# Tuning a minibinder against ribonuclease HI

The target is ribonuclease HI from Bdellovibrio sp.

Target sequence: MKVNILHSFIKRLKFLGRYENSFQIYTDGSHKGRWGSWAFVIVRDGKTIHESSGRARHTSSHRMEFYAALVALAYFYQKFDRGTAVEICSDSKVLINTMTKPQIRLGLNADQIEDLKVLTFNKNIQWTWIKAHAGHVFNERCDQLCIEARA

Starting minibinder: MKTITIRGRVKKASAERAKEIAKDVAKAAGGTTKVTVKLEDDDDDPEFVSMTVSFTTDLDNAWLLVVAYRRAMRKDGGGYDDFLVEIEDA

Structure prediction before any mutation:
């Protein structure tokens, strides 16, 4: 196959928008003592494009996990179109199960679950559970941001 | 068309209000949204009933029915703090 033919084909695919950049958001929430903290890292094509973190009182690790996802996605859709594909990576099984299972229990986190379900309606989101402390640099970055936010 | 099922326990004294709230939510949603409410005595506590609220709707975002119902129930103060929610395509 001639090189010119291959280049022309690839150029057509890019013109048609078939090569979309992929976004990932890593989120984390934690609680120690009287402080909870949240963090998120937005990654585009393997590079960090945004980081944010904060702390809160009168909360829990579970609430911080939901809050991290909520504020991350609220920020993301302020910056990018609602149809933009994004993968949410979290080590929280509670968050991932709540957002992917057909039957869920609202419980004490009902307000955050409701907000997140409304925010994510008709959005192009993949929810991916990742194992904590498994060497994923962006998840480790979120953990460090959470530690610093409580300091 | 989607079916939304909300299950929980409510105080028996609030059961009629819980039913009326469900009807009001369905009415406010409009369109083809319909609701049924099933109330059964709770075997463990005579002050409570087991409640099943079933909406059918063509709303784009059926979670809005859950939000509206839960928030109205919290305003009413009727002893319901843990709902099991399921949404299915019809």
């Amino acid at each position: 196959m001639k090189v010119n033919i291959l280049h022309s084909f690839i150029k057509r695919l890019k013109f048609l928008g078939r090569y979309e950049n992929s976004f990932q958001i890593y989120t984390d929430g934690s609680h120690k003592g009287r402080w909870g903290s949240w963090a998120f890292v937005i990654v585009r094509d393997g590079k960090t494009i945004h980081e944010s973190s904060g702390r809160a009182r009168h909360t829990s690790s579970h609430r911080m996990e939901f809050y991290a996802a909520l504020v991350a996605l609220a920020y993301f859709y302020q910056k990018f179109d609602r149809g933009t594909a994004v993968e949410i990576c979290s080590d929280s099984k509670v968050l991932i199960n709540t957002m992917t299972k057909p039957q869920i229990r609202l419980g004490l986190n009902a307000d955050q679950i409701e907000d997140l379900k409304v925010l994510t309606f008709n959005k192009n989101i993949q929810w991916t559970w990742i194992k904590a402390h498994a060497g994923h640099v962006f998840n480790e970055r979120c953990d460090q941001l959470c530690i610093e936010a409580r300091a | 068309m989607k079916t939304i099922t909300i299950r929980g326990r409510v105080k028996k004294a609030s059961a009629e209000r819980a039913k009326e709230i469900a009807k009001d939510v369905a009415k406010a949603a409009g369109g083809t949204t319909k609701v049924t409410v099933k109330l059964e005595d709770d075997d463990d506590d005579p002050e409570f009933v087991s409640m099943t609220v079933s909406f059918t709707t063509d709303l784009d975002n059926a979670w809005l029915l859950v939000v509206a119902y839960r928030r109205a129930m919290r305003k009413d103060g009727g002893g319901y703090d843990d709902f099991l929610v399921e949404i299915e395509d019809a």

All structures and outcomes here come from computed predictions of the interface, not from measurements of binding.

## V85A

What happens when V85, in the binder's fourth strand, shrinks to alanine?

Prediction: Predicted affinity decreases sharply, and the starting design stays. V85 forms a backbone hydrogen bond with target I104 and rests against target L106, whereas the variant has no reliable docked arrangement. Alanine keeps the backbone groups but offers less hydrophobic surface and favors strands less, either of which could matter.

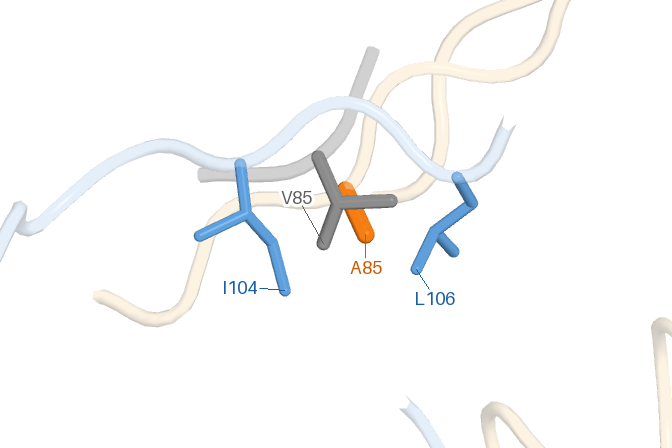
V85A beside target I104 and L106, with the old side chain gray, the new one orange and target residues blue. In every panel, a dashed line is a polar contact in that particular model; the text follows the consensus of the predictions, so the two can differ.

## R71L

How does leucine fare in place of R71, in the binder's second helix?

Prediction: The variant scores far below the starting design and is dropped. R71 forms a salt bridge with target E114, which leucine cannot make, and the variant's placement becomes uncertain. This acidic spot may need a charged partner.

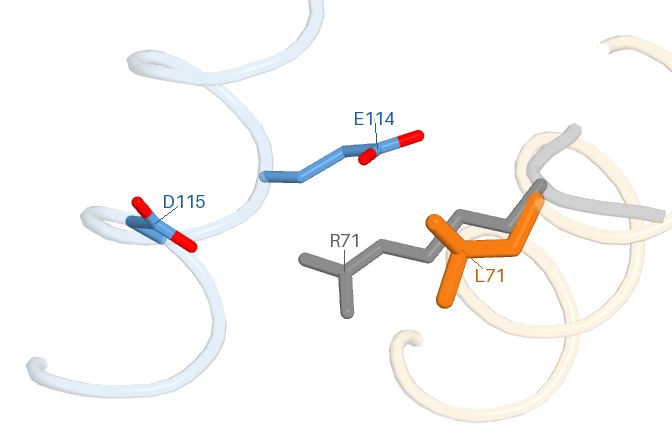
R71L laid onto the earlier design's pose, near target E114 and D115.

## V67Y

What is the effect of tyrosine at binder V67, one helical turn earlier?

Prediction: The predicted effect is strongly negative, so valine stays. V67 lies against target E114, and with tyrosine no convincing complex emerges. The ring is plausibly too bulky for this space.

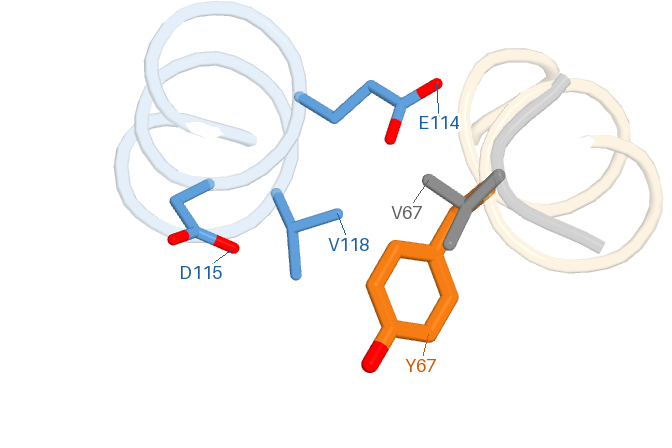
V67Y near target E114, D115 and V118.

## W63Y

In the same helix, what follows from exchanging binder W63 for a smaller aromatic residue?

Prediction: The mutation is computed to be highly unfavorable and is discarded. W63 nestles against target I104, L106 and K117, while the tyrosine variant cannot be placed with confidence. A single ring probably covers this largely nonpolar patch less well.

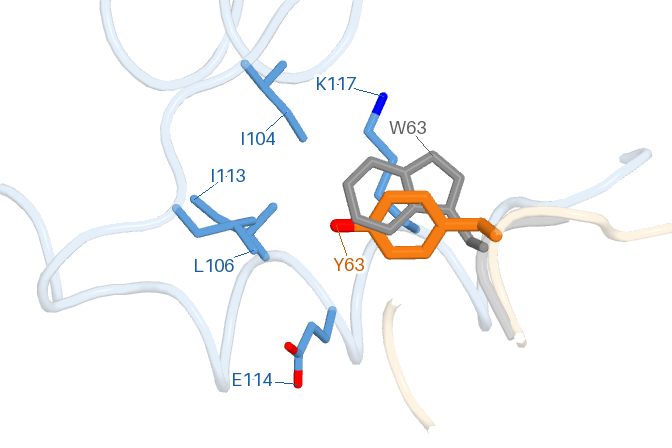
W63Y among target I104, L106, I113, E114 and K117.

## W63K

How does the design respond to lysine at that position?

Prediction: Predicted affinity decreases steeply, and W63 remains. No dependable binding mode replaces the tryptophan's contacts with target I104, L106 and K117. Lysine also brings a positive charge toward K117, but the feature it shares with tyrosine is the lack of a broad indole surface, the likelier common cause.

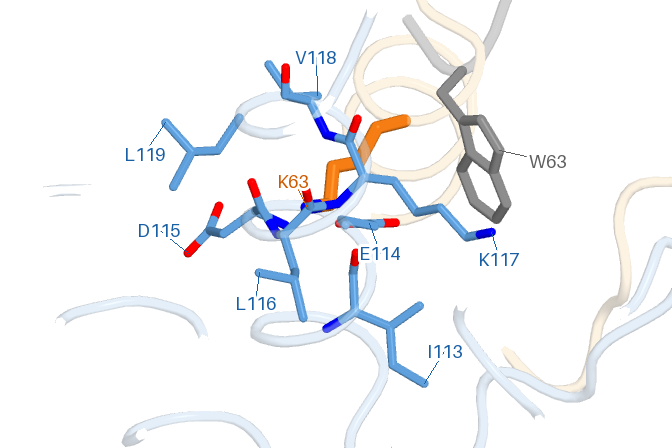
W63K laid onto the earlier design's pose, beside target residues I113 through L119.

## L64I

What happens when the neighboring binder residue L64 becomes its isomer, isoleucine?

Prediction: The predicted effect is about neutral, and the mutation is not kept. L64 only grazes target V118, and I64 makes no consistent contact with the target. There seems to be little to lose at this edge.

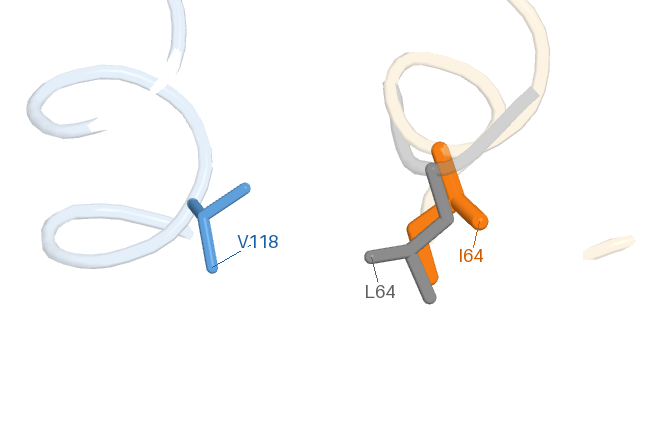
L64I near target V118.

## R70K

How does lysine compare with arginine at position 70 of the binder's second helix?

Prediction: This variant scores well below the starting design and is set aside. R70 leans on target A110 and E114 and forms a salt bridge with E114, but the lysine variant docks without certainty. Keeping the positive charge is evidently not enough.

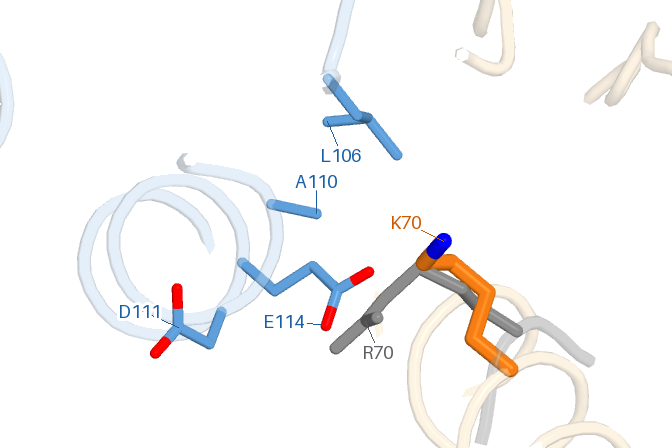
R70K near target L106, A110, D111 and E114.

## E86R

What does reversing the charge of E86, in the binder's fourth strand, do?

Prediction: Predicted affinity increases greatly, making this the best design so far, and E86R is carried forward. E86 touches and hydrogen-bonds to target Q103. R86 gives up that bond but lies along both P102 and Q103 in the target's loop.

Elsewhere, binder N61 gains a hydrogen bond to the backbone of target V118, binder W63 reaches target F121, and binder L64 settles against V118. Binder D60 loses contact with F121. The benefit may come from this wider reseating, and a positive charge may also suit a target segment that includes R105.

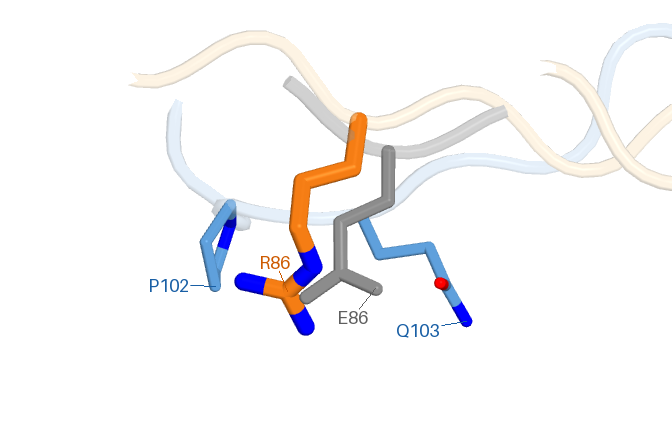
E86R beside target P102 and Q103.

## F83I

In the same binder strand, what is the effect of replacing F83 with isoleucine?

Prediction: The mutation is computed to be unfavorable relative to the E86R design, so F83 stays. Both residues form a backbone hydrogen bond with target L106, and I83 adds packing against it. However, binder N61 loses its bond to target V118, binder L64 leaves V118, and binder W63 leaves target F121, while binder D60 returns to F121. Phenylalanine may help position the helix, which would outweigh the local gain.

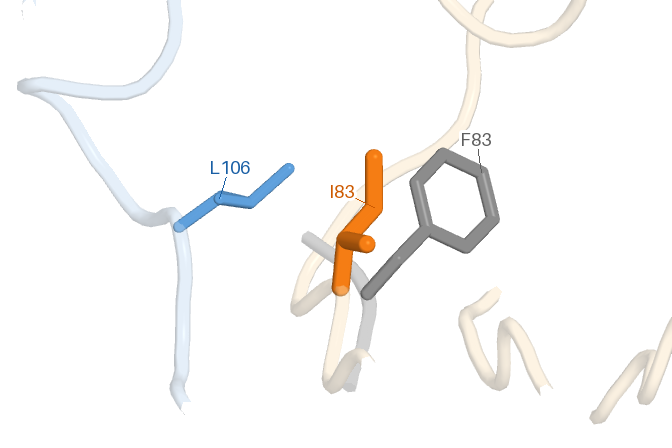
F83I next to target L106.

## V85Q

How does a polar glutamine fare at binder position 85?

Prediction: It scores far below the best design so far and is dropped. Valine's backbone bond to target I104 and its contact with L106 give way to an uncertain complex. A flexible amide is probably a poor match for these hydrophobic neighbors.

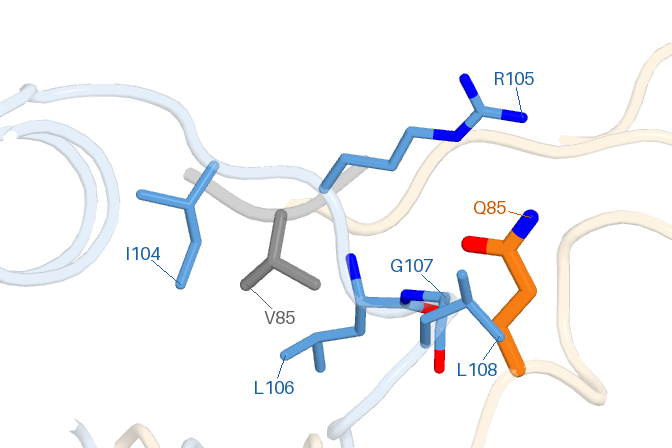
V85Q laid onto the earlier design's pose, beside target residues I104 through L108.

## V85L

What happens with leucine, a slightly larger hydrophobic residue, at binder V85?

Prediction: Predicted affinity decreases heavily, and valine is retained. The variant has no trustworthy placement against target I104 and L106, where valine sits. Hydrophobicity alone does not suffice, which suggests that valine's size or its branching close to the backbone matters.

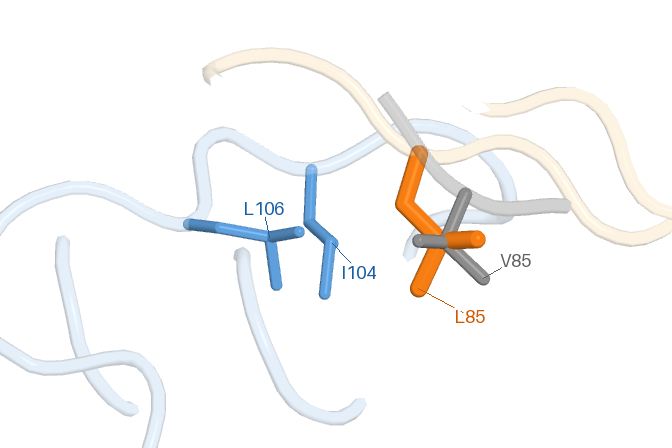
V85L beside target I104 and L106.

## V85W

What is the result of putting tryptophan at binder V85?

Prediction: The predicted effect is severely negative, so V85 stays. Valine's pairing with target I104 and packing against L106 are replaced by no well-defined complex. With smaller, polar and larger substitutes all faring poorly, the site appears to call for a compact side chain that favors a strand.

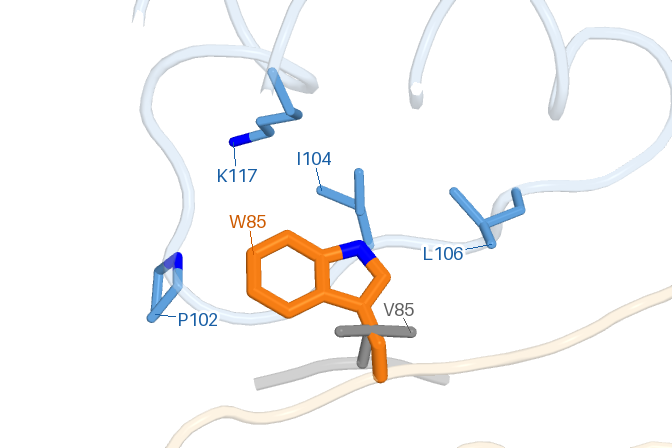
V85W among target P102, I104, L106 and K117.

## R70V

How does the design respond when binder R70 becomes a short, uncharged valine?

Prediction: The variant scores above the best design so far and takes its place, carrying R70V alongside E86R. The arginine's contacts with target A110 and E114 disappear, including its salt bridge, and V70 instead meets target L106. Binder R74 now forms a salt bridge with E114, and binder D82 gains packing against target R105.

Position 70 therefore need not be charged. Valine may suit the nonpolar L106 while leaving room for R74, which a long lysine might not do, although lysine was tried before E86R was present.

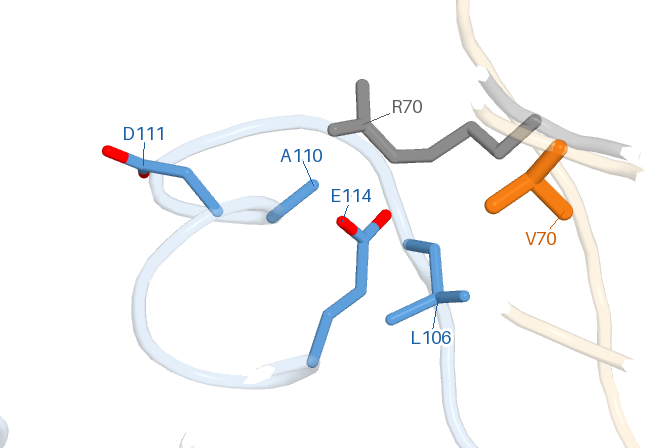
R70V near target L106, A110, D111 and E114.

## R71Y

What follows from placing tyrosine at binder R71?

Prediction: The mutation is computed to be very unfavorable and is not kept. At this stage R71 forms salt bridges with target E114 and D115, and the tyrosine variant lacks a credible docked structure. Like leucine, tyrosine removes a positive charge facing an acidic patch, which may explain both results.

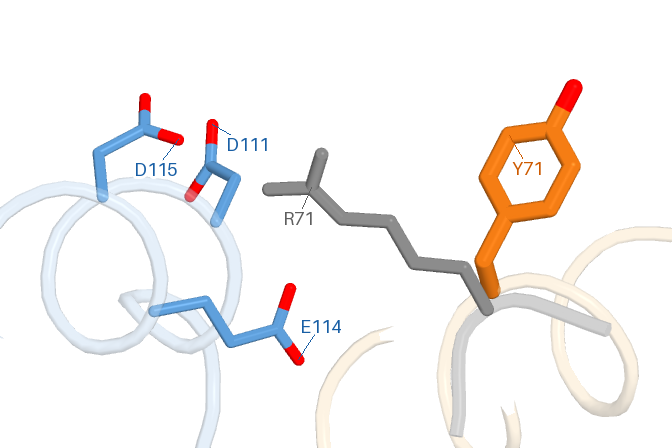
R71Y near target D111, E114 and D115.

## R74Y

How does tyrosine fare at R74, one turn further along the binder's helix?

Prediction: Predicted affinity decreases markedly, so R74 remains. Its salt bridge with target E114 is lost, and Y74 makes no lasting target contact. Binder D82 picks up target G107, but binder N61 and W63 lose their contacts with target V118, and binder A62 leaves target F121. The salt bridge may help hold the whole helix in place.

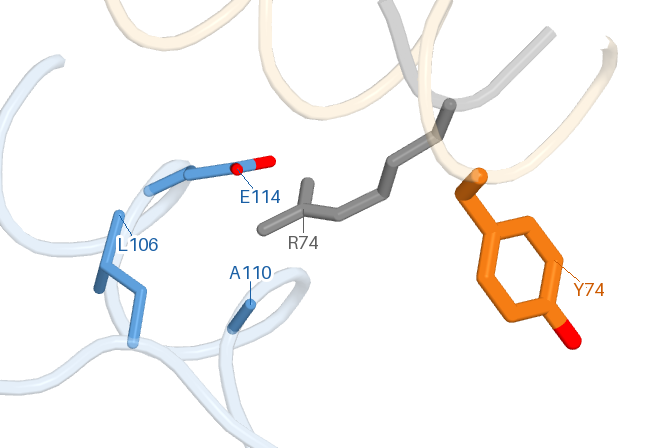
R74Y near target L106, A110 and E114.

## Y80E

What is the effect of glutamate at Y80, in a binder loop?

Prediction: The predicted effect is positive, and Y80E is carried forward into the new best design so far. Neither tyrosine nor glutamate touches the target consistently, so the contacts do not explain the gain.

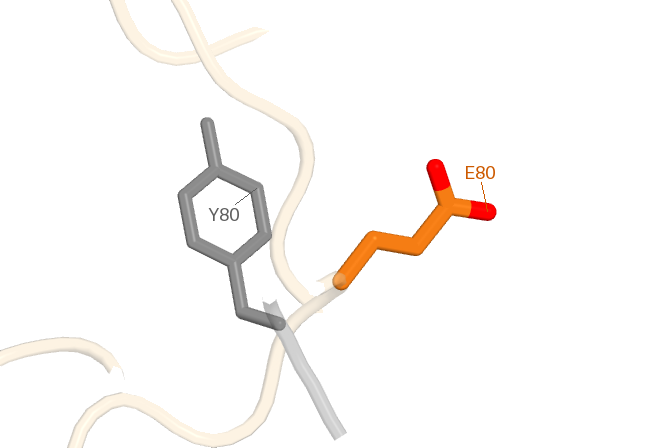
Y80E, with no target residue close enough to be drawn.

## The final design

The best design overall is R70V/Y80E/E86R. It scores far above the starting design, and its interface is predicted with confidence.

Final sequence: MKTITIRGRVKKASAERAKEIAKDVAKAAGGTTKVTVKLEDDDDDPEFVSMTVSFTTDLDNAWLLVVAYVRAMRKDGGGEDDFLVRIEDA

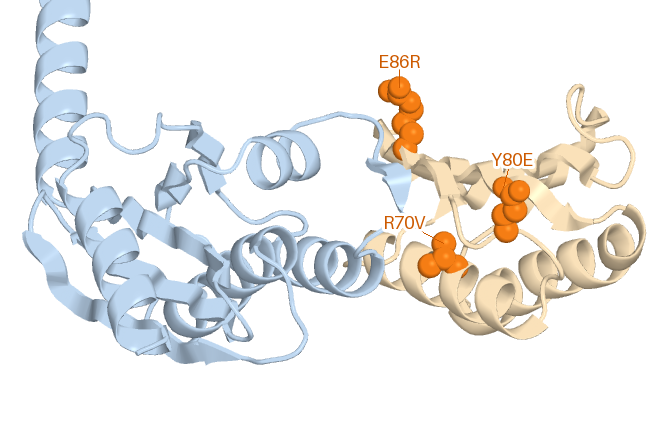
The final complex, with the target pale blue, the binder pale orange and the side chains that differ from the start shown as orange spheres.

## What this target wants from a binder

The predictions favor a binder strand paired with target I104 to L106 through the backbones of F83 and V85, with binder L84 against target Q103 and R105 and binder D82 forming a salt bridge with R105. They favor valine at 85 over every alternative tried, and phenylalanine over isoleucine at 83.

On the binder's helix, they favor a broad tryptophan at 63, which ends up covering target I104, L106, K117, V118 and F121. Compact valines suit position 67, against target E114, and position 70, against L106. Arginine is preferred at 74 and 71 near the acidic E114 and D115, although only R74 retains a steady salt bridge in the final model. Binder N61, A62, L64 and K2 complete the edge at target V118 and F121.

Arginine at binder position 86 and glutamate at 80 are also favored, though neither is a steady target contact in the final model. The changes computed to be most costly, and so the ones to avoid, are replacing W63 or V85, adding bulk at 67, using lysine at 70, and removing the positive charge at 71 or 74.